Mutating a minibinder against a Sphingomonas sulfurtransferase

The binder covers a face of beta strands on a rhodanese-related sulfurtransferase from Sphingomonas, along with neighbouring loops. This surface mixes nonpolar side chains with charged and polar ones. All structures and binding changes described here come from computation, and none has been observed in an experiment.

The target, possibly one domain of the full protein: MRSRRRSCWGFRWRGALADDPLSWLQDFYATLCDGDWEHSYGCDIGNIDNPGWMLKFDFTDTEYETATFGCVRIERSETDWLDCRKEGAIFASAGGVKNLWEMISMLRQFVEAAPAANGQD

The starting binder, 73 residues long: NLLKYFLKIENEKAFESFSEKEKYELMKLMKSFLKEAKKEGLEEDKEDIEKLKKFYLKVSRKYWFLFIKYENQ

Predicted structure:
Amino acid sequence: MRSRRRSCWGFRWRGALADDPLSWLQDFYATLCDGDWEHSYGCDIGNIDNPGWMLKFDFTDTEYETATFGCVRIERSETDWLDCRKEGAIFASAGGVKNLWEMISMLRQFVEAAPAANGQD
Amino acid sequence: NLLKYFLKIENEKAFESFSEKEKYELMKLMKSFLKEAKKEGLEEDKEDIEKLKKFYLKVSRKYWFLFIKYENQ
Repeated sequence: MRSRRRSCWGFRWRGALADDPLSWLQDFYATLCDGDWEHSYGCDIGNIDNPGWMLKFDFTDTEYETATFGCVRIERSETDWLDCRKEGAIFASAGGVKNLWEMISMLRQFVEAAPAANGQD
Repeated sequence: NLLKYFLKIENEKAFESFSEKEKYELMKLMKSFLKEAKKEGLEEDKEDIEKLKKFYLKVSRKYWFLFIKYENQ
């Protein structure tokens, strides 16, 4: 009997399983963990006093380290906003109290565009 | 007084002229002032305190990354 998990693990429908931004973030972080990288680098999520959220992802020693991301700033109101940027290896973002999911979605867009768009060697 | 100083910066649109470090220090000072003003509950200054709060929220939202850059100093 074939394993149902091996077929799903073949990533045929990985995008569908990770439609939820949080699930995607967890899966993505796991792909970077190799027994070494995660002891020095990773992701930080916290609050800012505006109020809102901050998300920082350190891509040092990954294939994303030198990939670029144009600044993204979305301001729908004083309470519904986000701002994302990448400086060096650090993807950093902030947003309003309801914008964490969107901040994670922007990180996802960066990750999904980087290897294919950059034509990495 | 400190409240008048902050409102003068806003009224003269001077905040953008400060260096990054100066912007960060000003935002920290505004935050601390607003925290203390809330505790004191001065009714006669309420309108000016609310103006300062709106100013702080606007600049801290625009320059949030300065807190990341300078927070460990």

Each mutant is made from, and compared with, the working design, meaning the best binder so far. Mutations are always in the binder, on its third helix unless stated otherwise.

Q: Ser60 hydrogen-bonds to Asn50 in a target loop. What happens with glutamine in its place?

A: The mutant is expected to be a stronger binder and becomes the working design. Gln60 packs against target Asn50 and hydrogen-bonds to both it and Asp49, probably because the longer side chain can span them. Binder Arg61 also gains hydrogen bonds to target Asn50 and the Glu78 backbone.

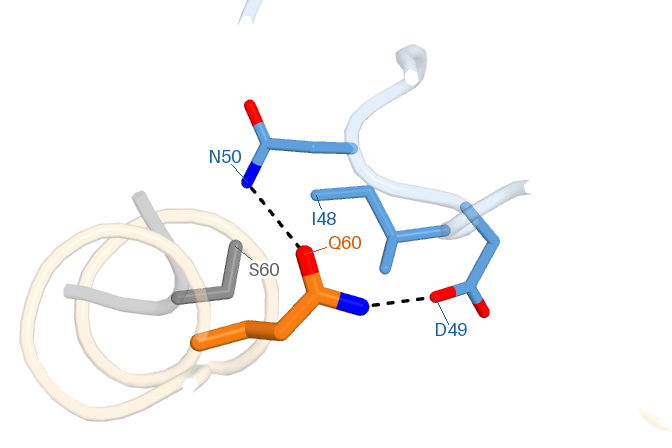
Glutamine (orange, new) in place of Ser60 (gray, old), with target Ile48, Asp49 and Asn50 in blue. Dashes in these pictures mark polar contacts in a single prediction; a bond that most other predictions lack is treated as absent in the text.

Q: Arg61 touches target Asn50, Glu78 and Trp81 and forms a salt bridge with Glu75. Phe65 rests on target Arg85, and Ile68 on Met54, Lys56 and Ala92. What about isoleucine in place of Arg61, lysine in place of Phe65 and aspartate in place of Ile68?

A: This comes out far behind in the prediction, with no reliable placement on the target. Losing the salt bridge, putting a positive charge by target Arg85 and charging a largely nonpolar contact could each contribute.

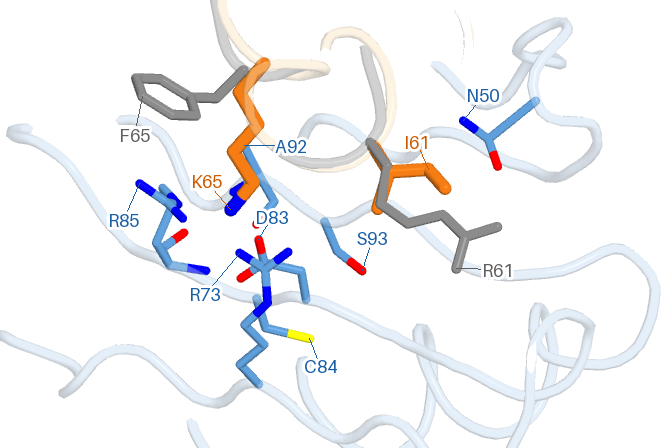
Isoleucine at 61 and lysine at 65, overlaid on the working design's pose, near target Asn50, Arg73 and Arg85.

Q: Leu57 packs against target Asn50 and hydrogen-bonds to it through the backbone. How does tyrosine in place of Leu57 fare, with threonine in place of Arg61, the partner of target Glu75?

A: The pair is predicted to be very harmful, leaving the binding position uncertain. Short, neutral threonine cannot form arginine's salt bridge, a plausible cause, though this mutant alone cannot separate the mutations.

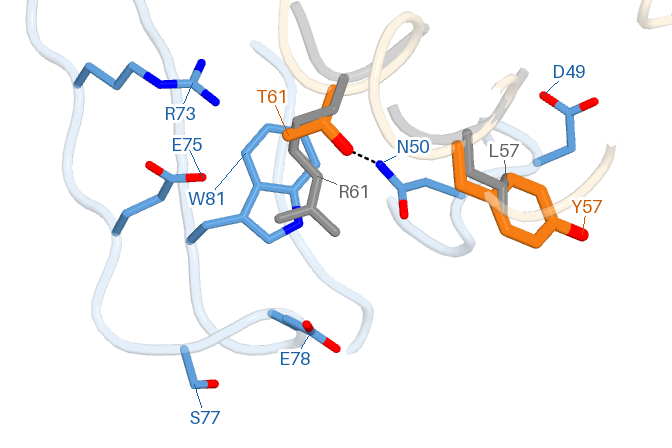
Threonine at 61 and tyrosine at 57, with target Asp49, Asn50, Glu75 and Trp81.

Q: What does tyrosine do in place of Phe65, which lies against target Arg85?

A: It is predicted to be harmless but no improvement, so phenylalanine stays. Tyr65 keeps the same packing, suggesting that the ring serves this contact and the hydroxyl adds little.

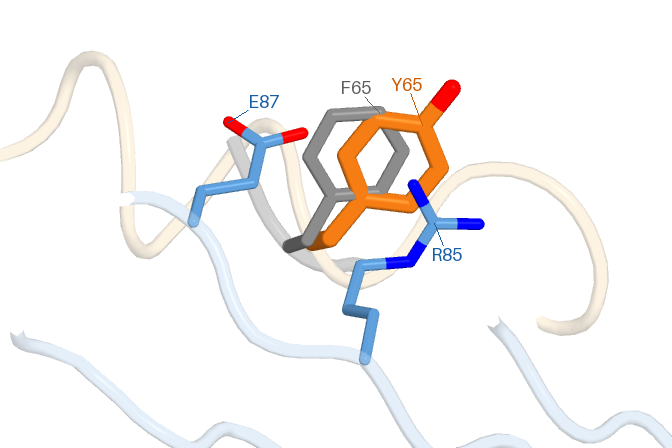
Tyrosine in place of Phe65, beside target Arg85 and Glu87.

Q: Tyr56 packs against target Asp49 and hydrogen-bonds to it. What is the effect of histidine in its place?

A: A weaker binder is expected. His56 makes no lasting contact, and binder Gln60 and Arg61 lose their side-chain or other hydrogen bonds to target Asp49 and Asn50 respectively. The cost may lie in this wider loosening around the loop.

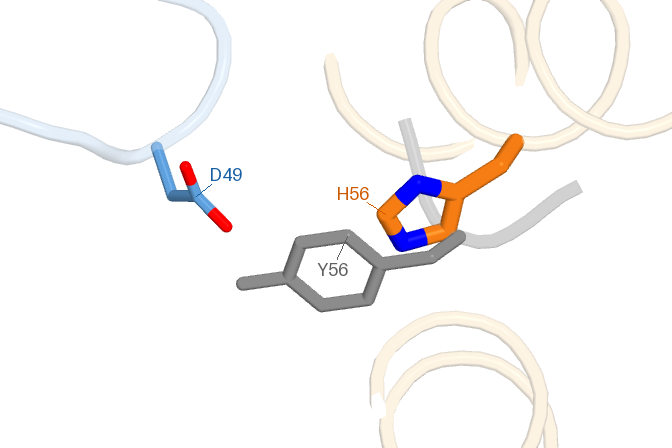
Histidine in place of Tyr56, with target Asp49.

Q: Lys31, on the second helix, touches target Asp49, while Phe65 and Ile68 cover target Arg85, Met54, Lys56 and Ala92. What follows from arginine in place of Lys31, glutamine in place of Phe65 and methionine in place of Ile68?

A: The mutant is expected to be a much weaker binder. Arg31 forms a salt bridge with target Asp49, but Gln65 only grazes Arg85, and both Met68 and binder Trp64 lose target Met54. Poorer packing on the strands probably outweighs the charge pair.

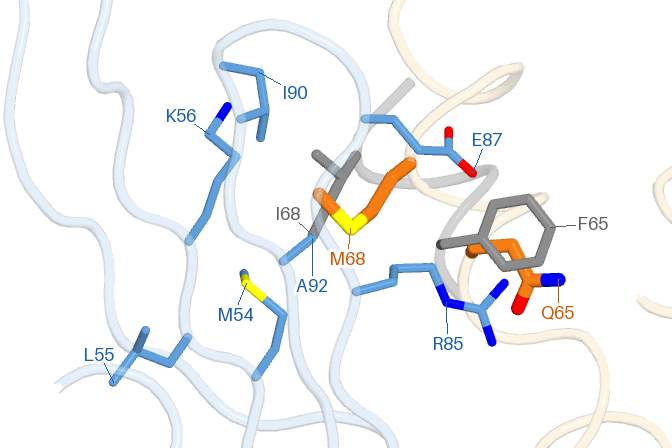
Methionine at 68 and glutamine at 65, with target Met54, Lys56, Arg85 and Ala92.

Q: Lys31 touches target Asp49, and Gln60 hydrogen-bonds to Asp49 and Asn50. What about histidine in place of Lys31 and methionine in place of Gln60?

A: Together they come out behind in the prediction. His31 hydrogen-bonds to target Asp49, but Met60 merely packs against it. Methionine lacks glutamine's amide and likely suits this polar loop less well, though histidine may share the blame.

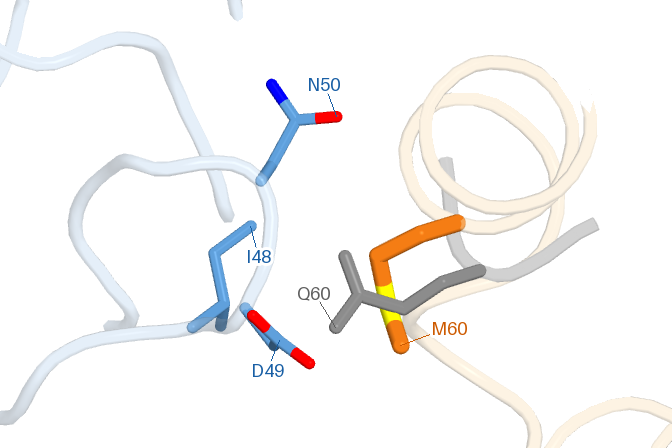
Methionine in place of Gln60, near target Ile48, Asp49 and Asn50.

Q: Arg61 pairs with target Glu75, Phe65 meets Arg85, and Ile68 sits by Met54 and Ala92. How does the binder take methionine in place of Arg61, proline in place of Phe65 and alanine in place of Ile68?

A: The combination is predicted to be severely harmful, and no dependable complex emerges. Methionine has no charge, proline tends to break helices and alanine offers little packing, so any of them could be responsible.

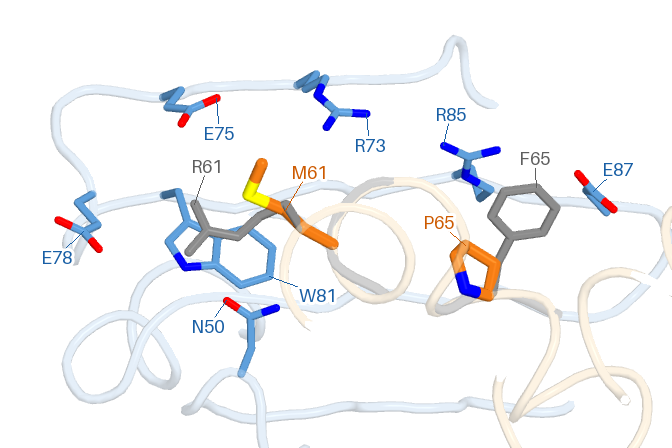
Methionine at 61 and proline at 65, overlaid on the working design's pose, with target Glu75, Trp81 and Arg85.

Q: Tyr56 and Gln60 hydrogen-bond to the target's Asp49 loop, and Phe65 packs on its Arg85. What comes of leucine in place of Tyr56, histidine in place of Gln60 and tyrosine in place of Phe65?

A: The prediction puts this about level with the working design, which stays. Leu56 has no lasting contact, but His60 hydrogen-bonds to target Asn50 and packs on Ile48, and Tyr65 keeps Arg85. Tyr56 therefore seems dispensable here, perhaps because His60 compensates.

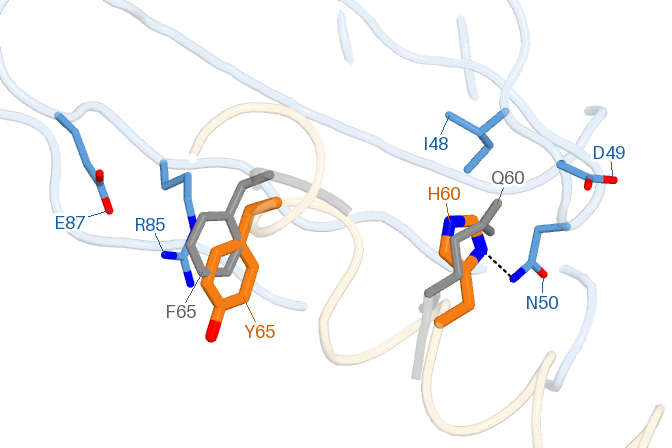
Histidine at 60 and tyrosine at 65, with target Ile48, Asn50 and Arg85.

Q: Trp64 lies across target Met54, Ala92, Ser93 and Ala94 and hydrogen-bonds to Asp83. Lys31 touches target Asp49, and Arg61 pairs with Glu75. What about tryptophan in place of Lys31 and tyrosine in place of both Arg61 and Trp64?

A: A far weaker binder is expected, and its position on the target is unresolved. Both positive charges facing acidic target residues are gone and the ring on the strands is smaller, but their separate effects are unknown.

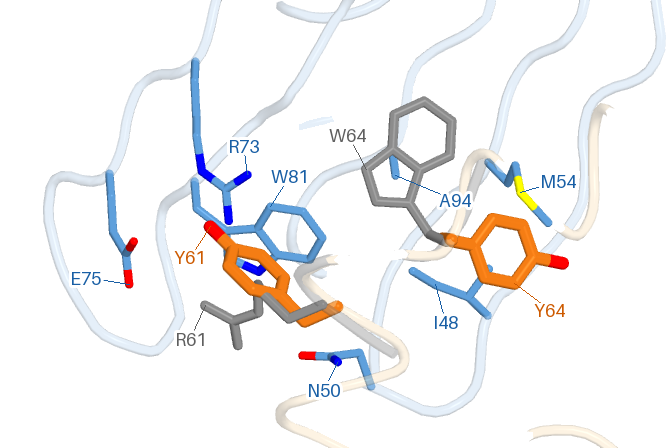
Tyrosines at 61 and 64, overlaid on the working design's pose, with target Met54, Glu75, Trp81 and Ala94.

Q: Leu57 touches target Asn50, and Trp64 spreads over the strands. What happens with tyrosine in place of Leu57 and asparagine in place of Trp64?

A: The pair is predicted to be roughly harmless, without gain, and is not kept. Asn64 touches only target Ala94. Tyr57 adds packing on target Asp49, and binder Lys62 and Phe65 gain contact with target Arg73 and Glu87 respectively, possibly offsetting the loss. Since Tyr57 is tolerated here, Thr61 looks the likelier cause of their earlier joint setback.

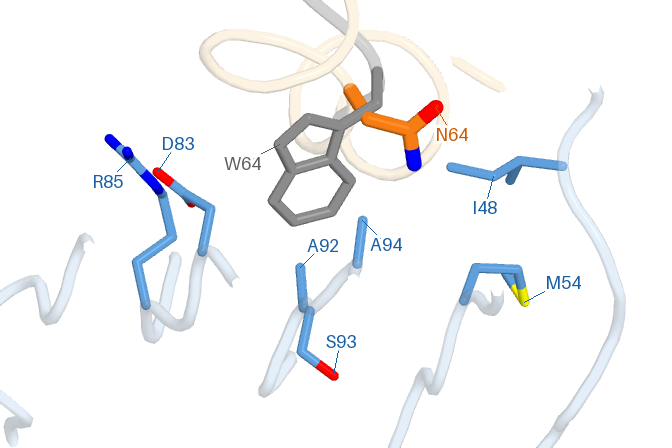
Asparagine in place of Trp64, facing target Met54, Asp83, Ala92 and Ala94.

Q: Lys38, on the second helix, has no regular target contact, while Ile68 packs on target Met54, Lys56 and Ala92. What about histidine in place of Lys38 and valine in place of Ile68?

A: This mutant comes out ahead in the prediction and is the new working design. Val68 touches the same residues as isoleucine and His38 stays out of contact, so the contacts do not explain the gain or show which mutation supplies it.

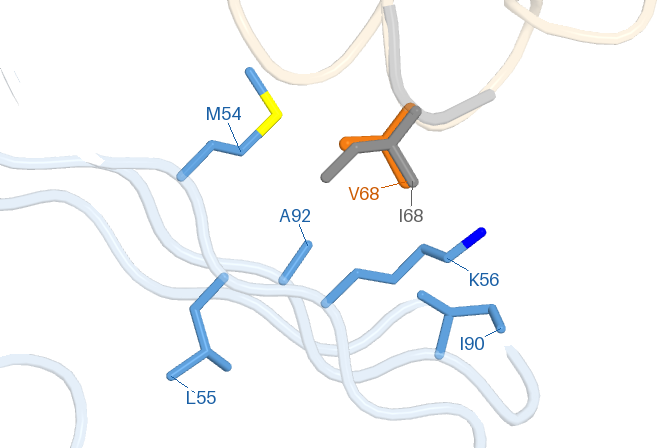
Valine in place of Ile68, with target Met54, Lys56 and Ala92.

Q: Lys39, also on the second helix, makes no lasting target contact. What does glutamate do in its place?

A: Predicted binding is essentially unchanged, and lysine stays. Glu39 makes no steady contact either, so it is probably too distant for the charge reversal to matter.

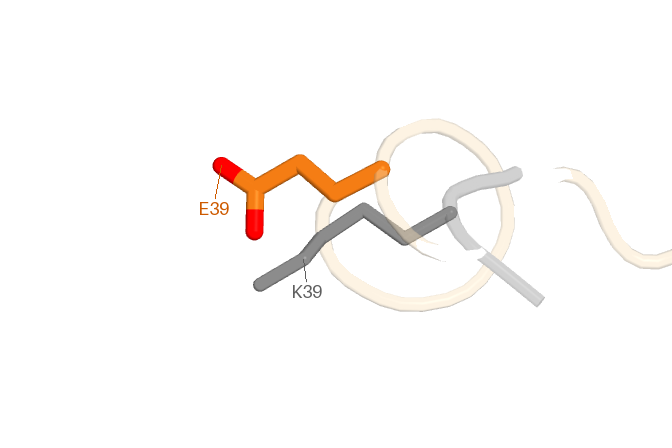
Glutamate in place of Lys39, with no target residue near enough to draw.

Q: Tyr56 bonds to target Asp49, Arg61 pairs with Glu75, and Lys62 brushes Arg73. What about histidine in place of Tyr56, tryptophan in place of Arg61 and glycine in place of Lys62?

A: The mutant falls far behind in the prediction and has no trustworthy docked position. His56 was already predicted to be harmful alone. Losing the salt bridge and adding glycine, which tends to destabilize helices, may compound that.

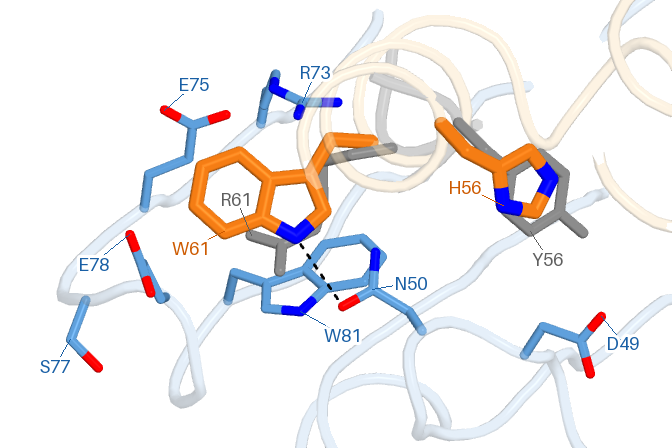
Tryptophan at 61 and histidine at 56, with target Asp49, Asn50, Glu75 and Trp81.

Q: Gln60 hydrogen-bonds to target Asp49 and Asn50, whereas Lys62 hardly reaches Arg73. How do methionine in place of Gln60 and leucine in place of Lys62 compare?

A: They are predicted to be harmful. Leu62 remains marginal, Met60 packs on the loop without hydrogen bonds, and binder Arg61 loses its bonds to target Asn50 and Glu78. Both Met60 mutants lose ground, suggesting that this position prefers a polar side chain.

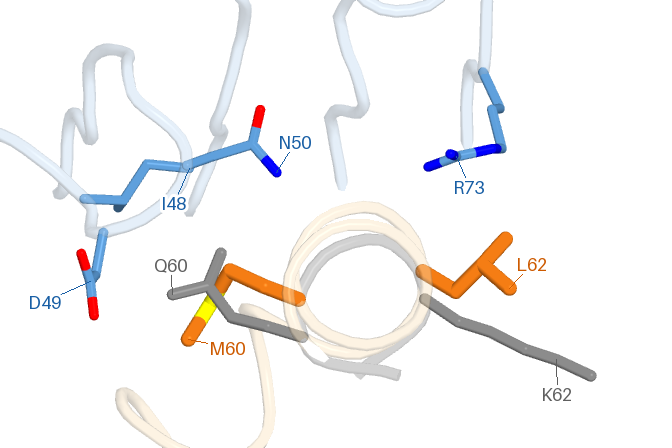
Methionine at 60 and leucine at 62, with target Asp49, Asn50 and Arg73.

Q: Arg61 pairs with target Glu75, and Trp64 covers the strands and bonds to target Asp83. What results from serine in place of Arg61 and tyrosine in place of Trp64?

A: The result is expected to be a much weaker binder. Ser61 hydrogen-bonds to target Arg73 and touches Trp81, but the salt bridge is gone. Tyr64 packs on target Ile48, Met54 and Ala94 without bonding to Asp83, and binder Tyr56 leaves target Asp49. Trp64 has been replaced before without net loss, so suspicion falls mainly on position 61.

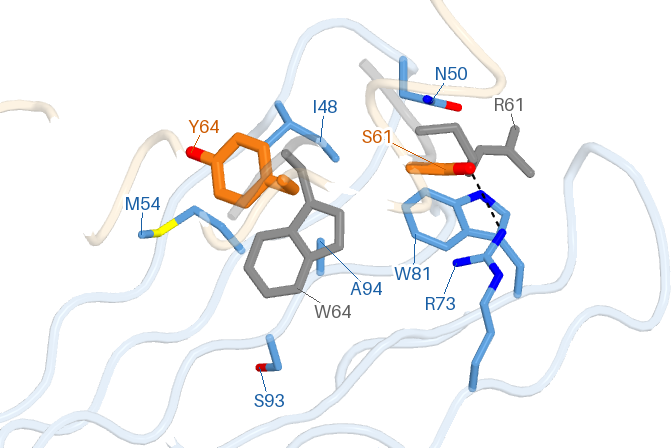
Tyrosine at 64 and serine at 61, with target Ile48, Met54, Arg73 and Trp81.

Q: Lys31 now forms a salt bridge with target Asp49, Leu57 touches Asn50, and Lys69 has no regular partner. What about glutamine in place of Lys31, lysine in place of Leu57 and arginine in place of Lys69?

A: The trio is predicted to be helpful and is carried forward as the working design. Gln31 hydrogen-bonds to target Asp49, and Lys57 keeps leucine's contacts. Arg69 forms a salt bridge with target Glu87, despite lying near the like-charged Arg85. That bridge and a positive charge near the Asp49 loop may both help, but no mutation is isolated.

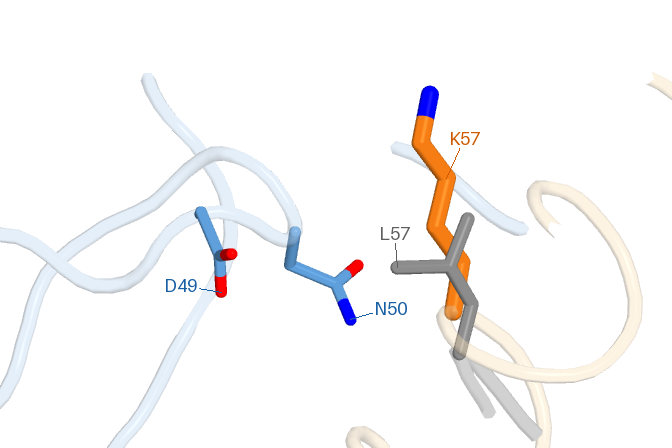
Lysine in place of Leu57, beside target Asp49 and Asn50.

Q: Lys57 packs on target Asn50 and bonds to it through the backbone. What does glutamate do in its place?

A: This single mutation comes out far behind in the prediction. The backbone bond survives, but the packing goes, and binder Trp64 loses target Trp81. Since leucine, tyrosine and lysine can all be accommodated here, repulsion from nearby target Asp49 is a likely cause.

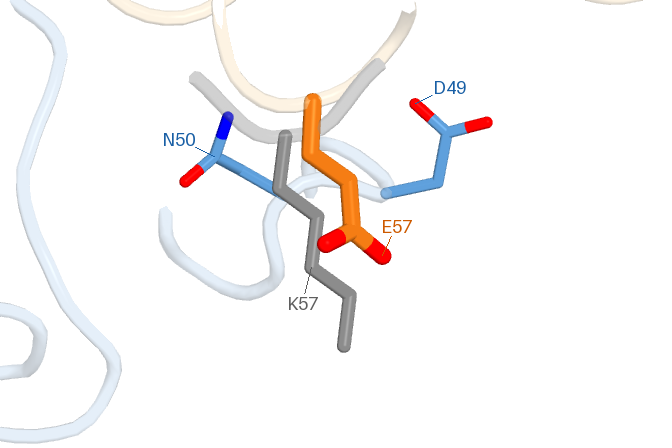
Glutamate in place of Lys57, beside target Asp49 and Asn50.

Q: Arg61 and Arg69 pair with target Glu75 and Glu87, while Glu71, in a binder loop, has no steady contact. What about tyrosine in place of Arg61, methionine in place of Arg69 and leucine in place of Glu71?

A: A far weaker binder is expected. Tyr61 hydrogen-bonds to target Glu75 and packs on Trp81, Met69 touches Ile90, and Leu71 reaches Met54. These contacts apparently cannot make up for the lost salt bridges.

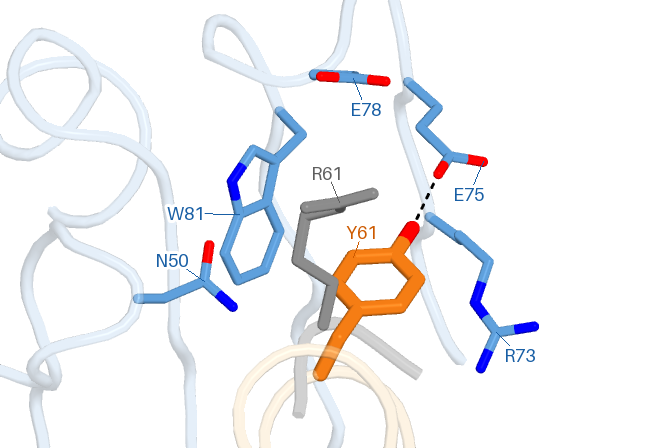
Tyrosine in place of Arg61, with target Asn50, Arg73, Glu75, Glu78 and Trp81.

The best design overall carries Gln31, His38, Lys57, Gln60, Val68 and Arg69. It is expected to be a much stronger binder than the starting design, and its interface is modelled with confidence.

Its sequence: NLLKYFLKIENEKAFESFSEKEKYELMKLMQSFLKEAHKEGLEEDKEDIEKLKKFYKKVQRKYWFLFVRYENQ

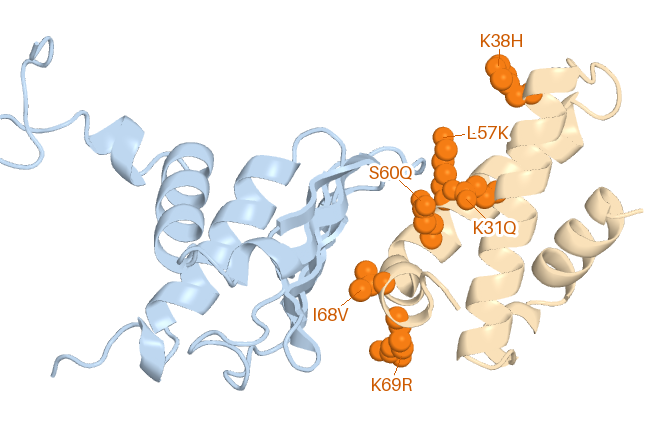
The final complex, with the target pale blue, the binder pale orange and side chains that differ from the start shown as orange spheres.

The predictions favor a binder whose third helix carries the interface, with arginine at 61 pairing with target Glu75 and packing on Trp81. Every mutant replacing it falls far behind, although each has other mutations too. At the target's Asp49 and Asn50 loop, they favor hydrogen-bonding side chains: glutamine at 60, supported by Tyr56 and Gln31. Lysine suits position 57.

Over the strands, the favored design has an aromatic ring at 65 against target Arg85, a compact branched side chain at 68 against Ala92, and arginine at 69 reaching Glu87. Trp64 covers much of this face, though one combination does as well without it. The predictions argue against glutamate at 57 and histidine at 56 and, less directly, against methionine at 60, losing the ring at 65, and proline or glycine within this helix.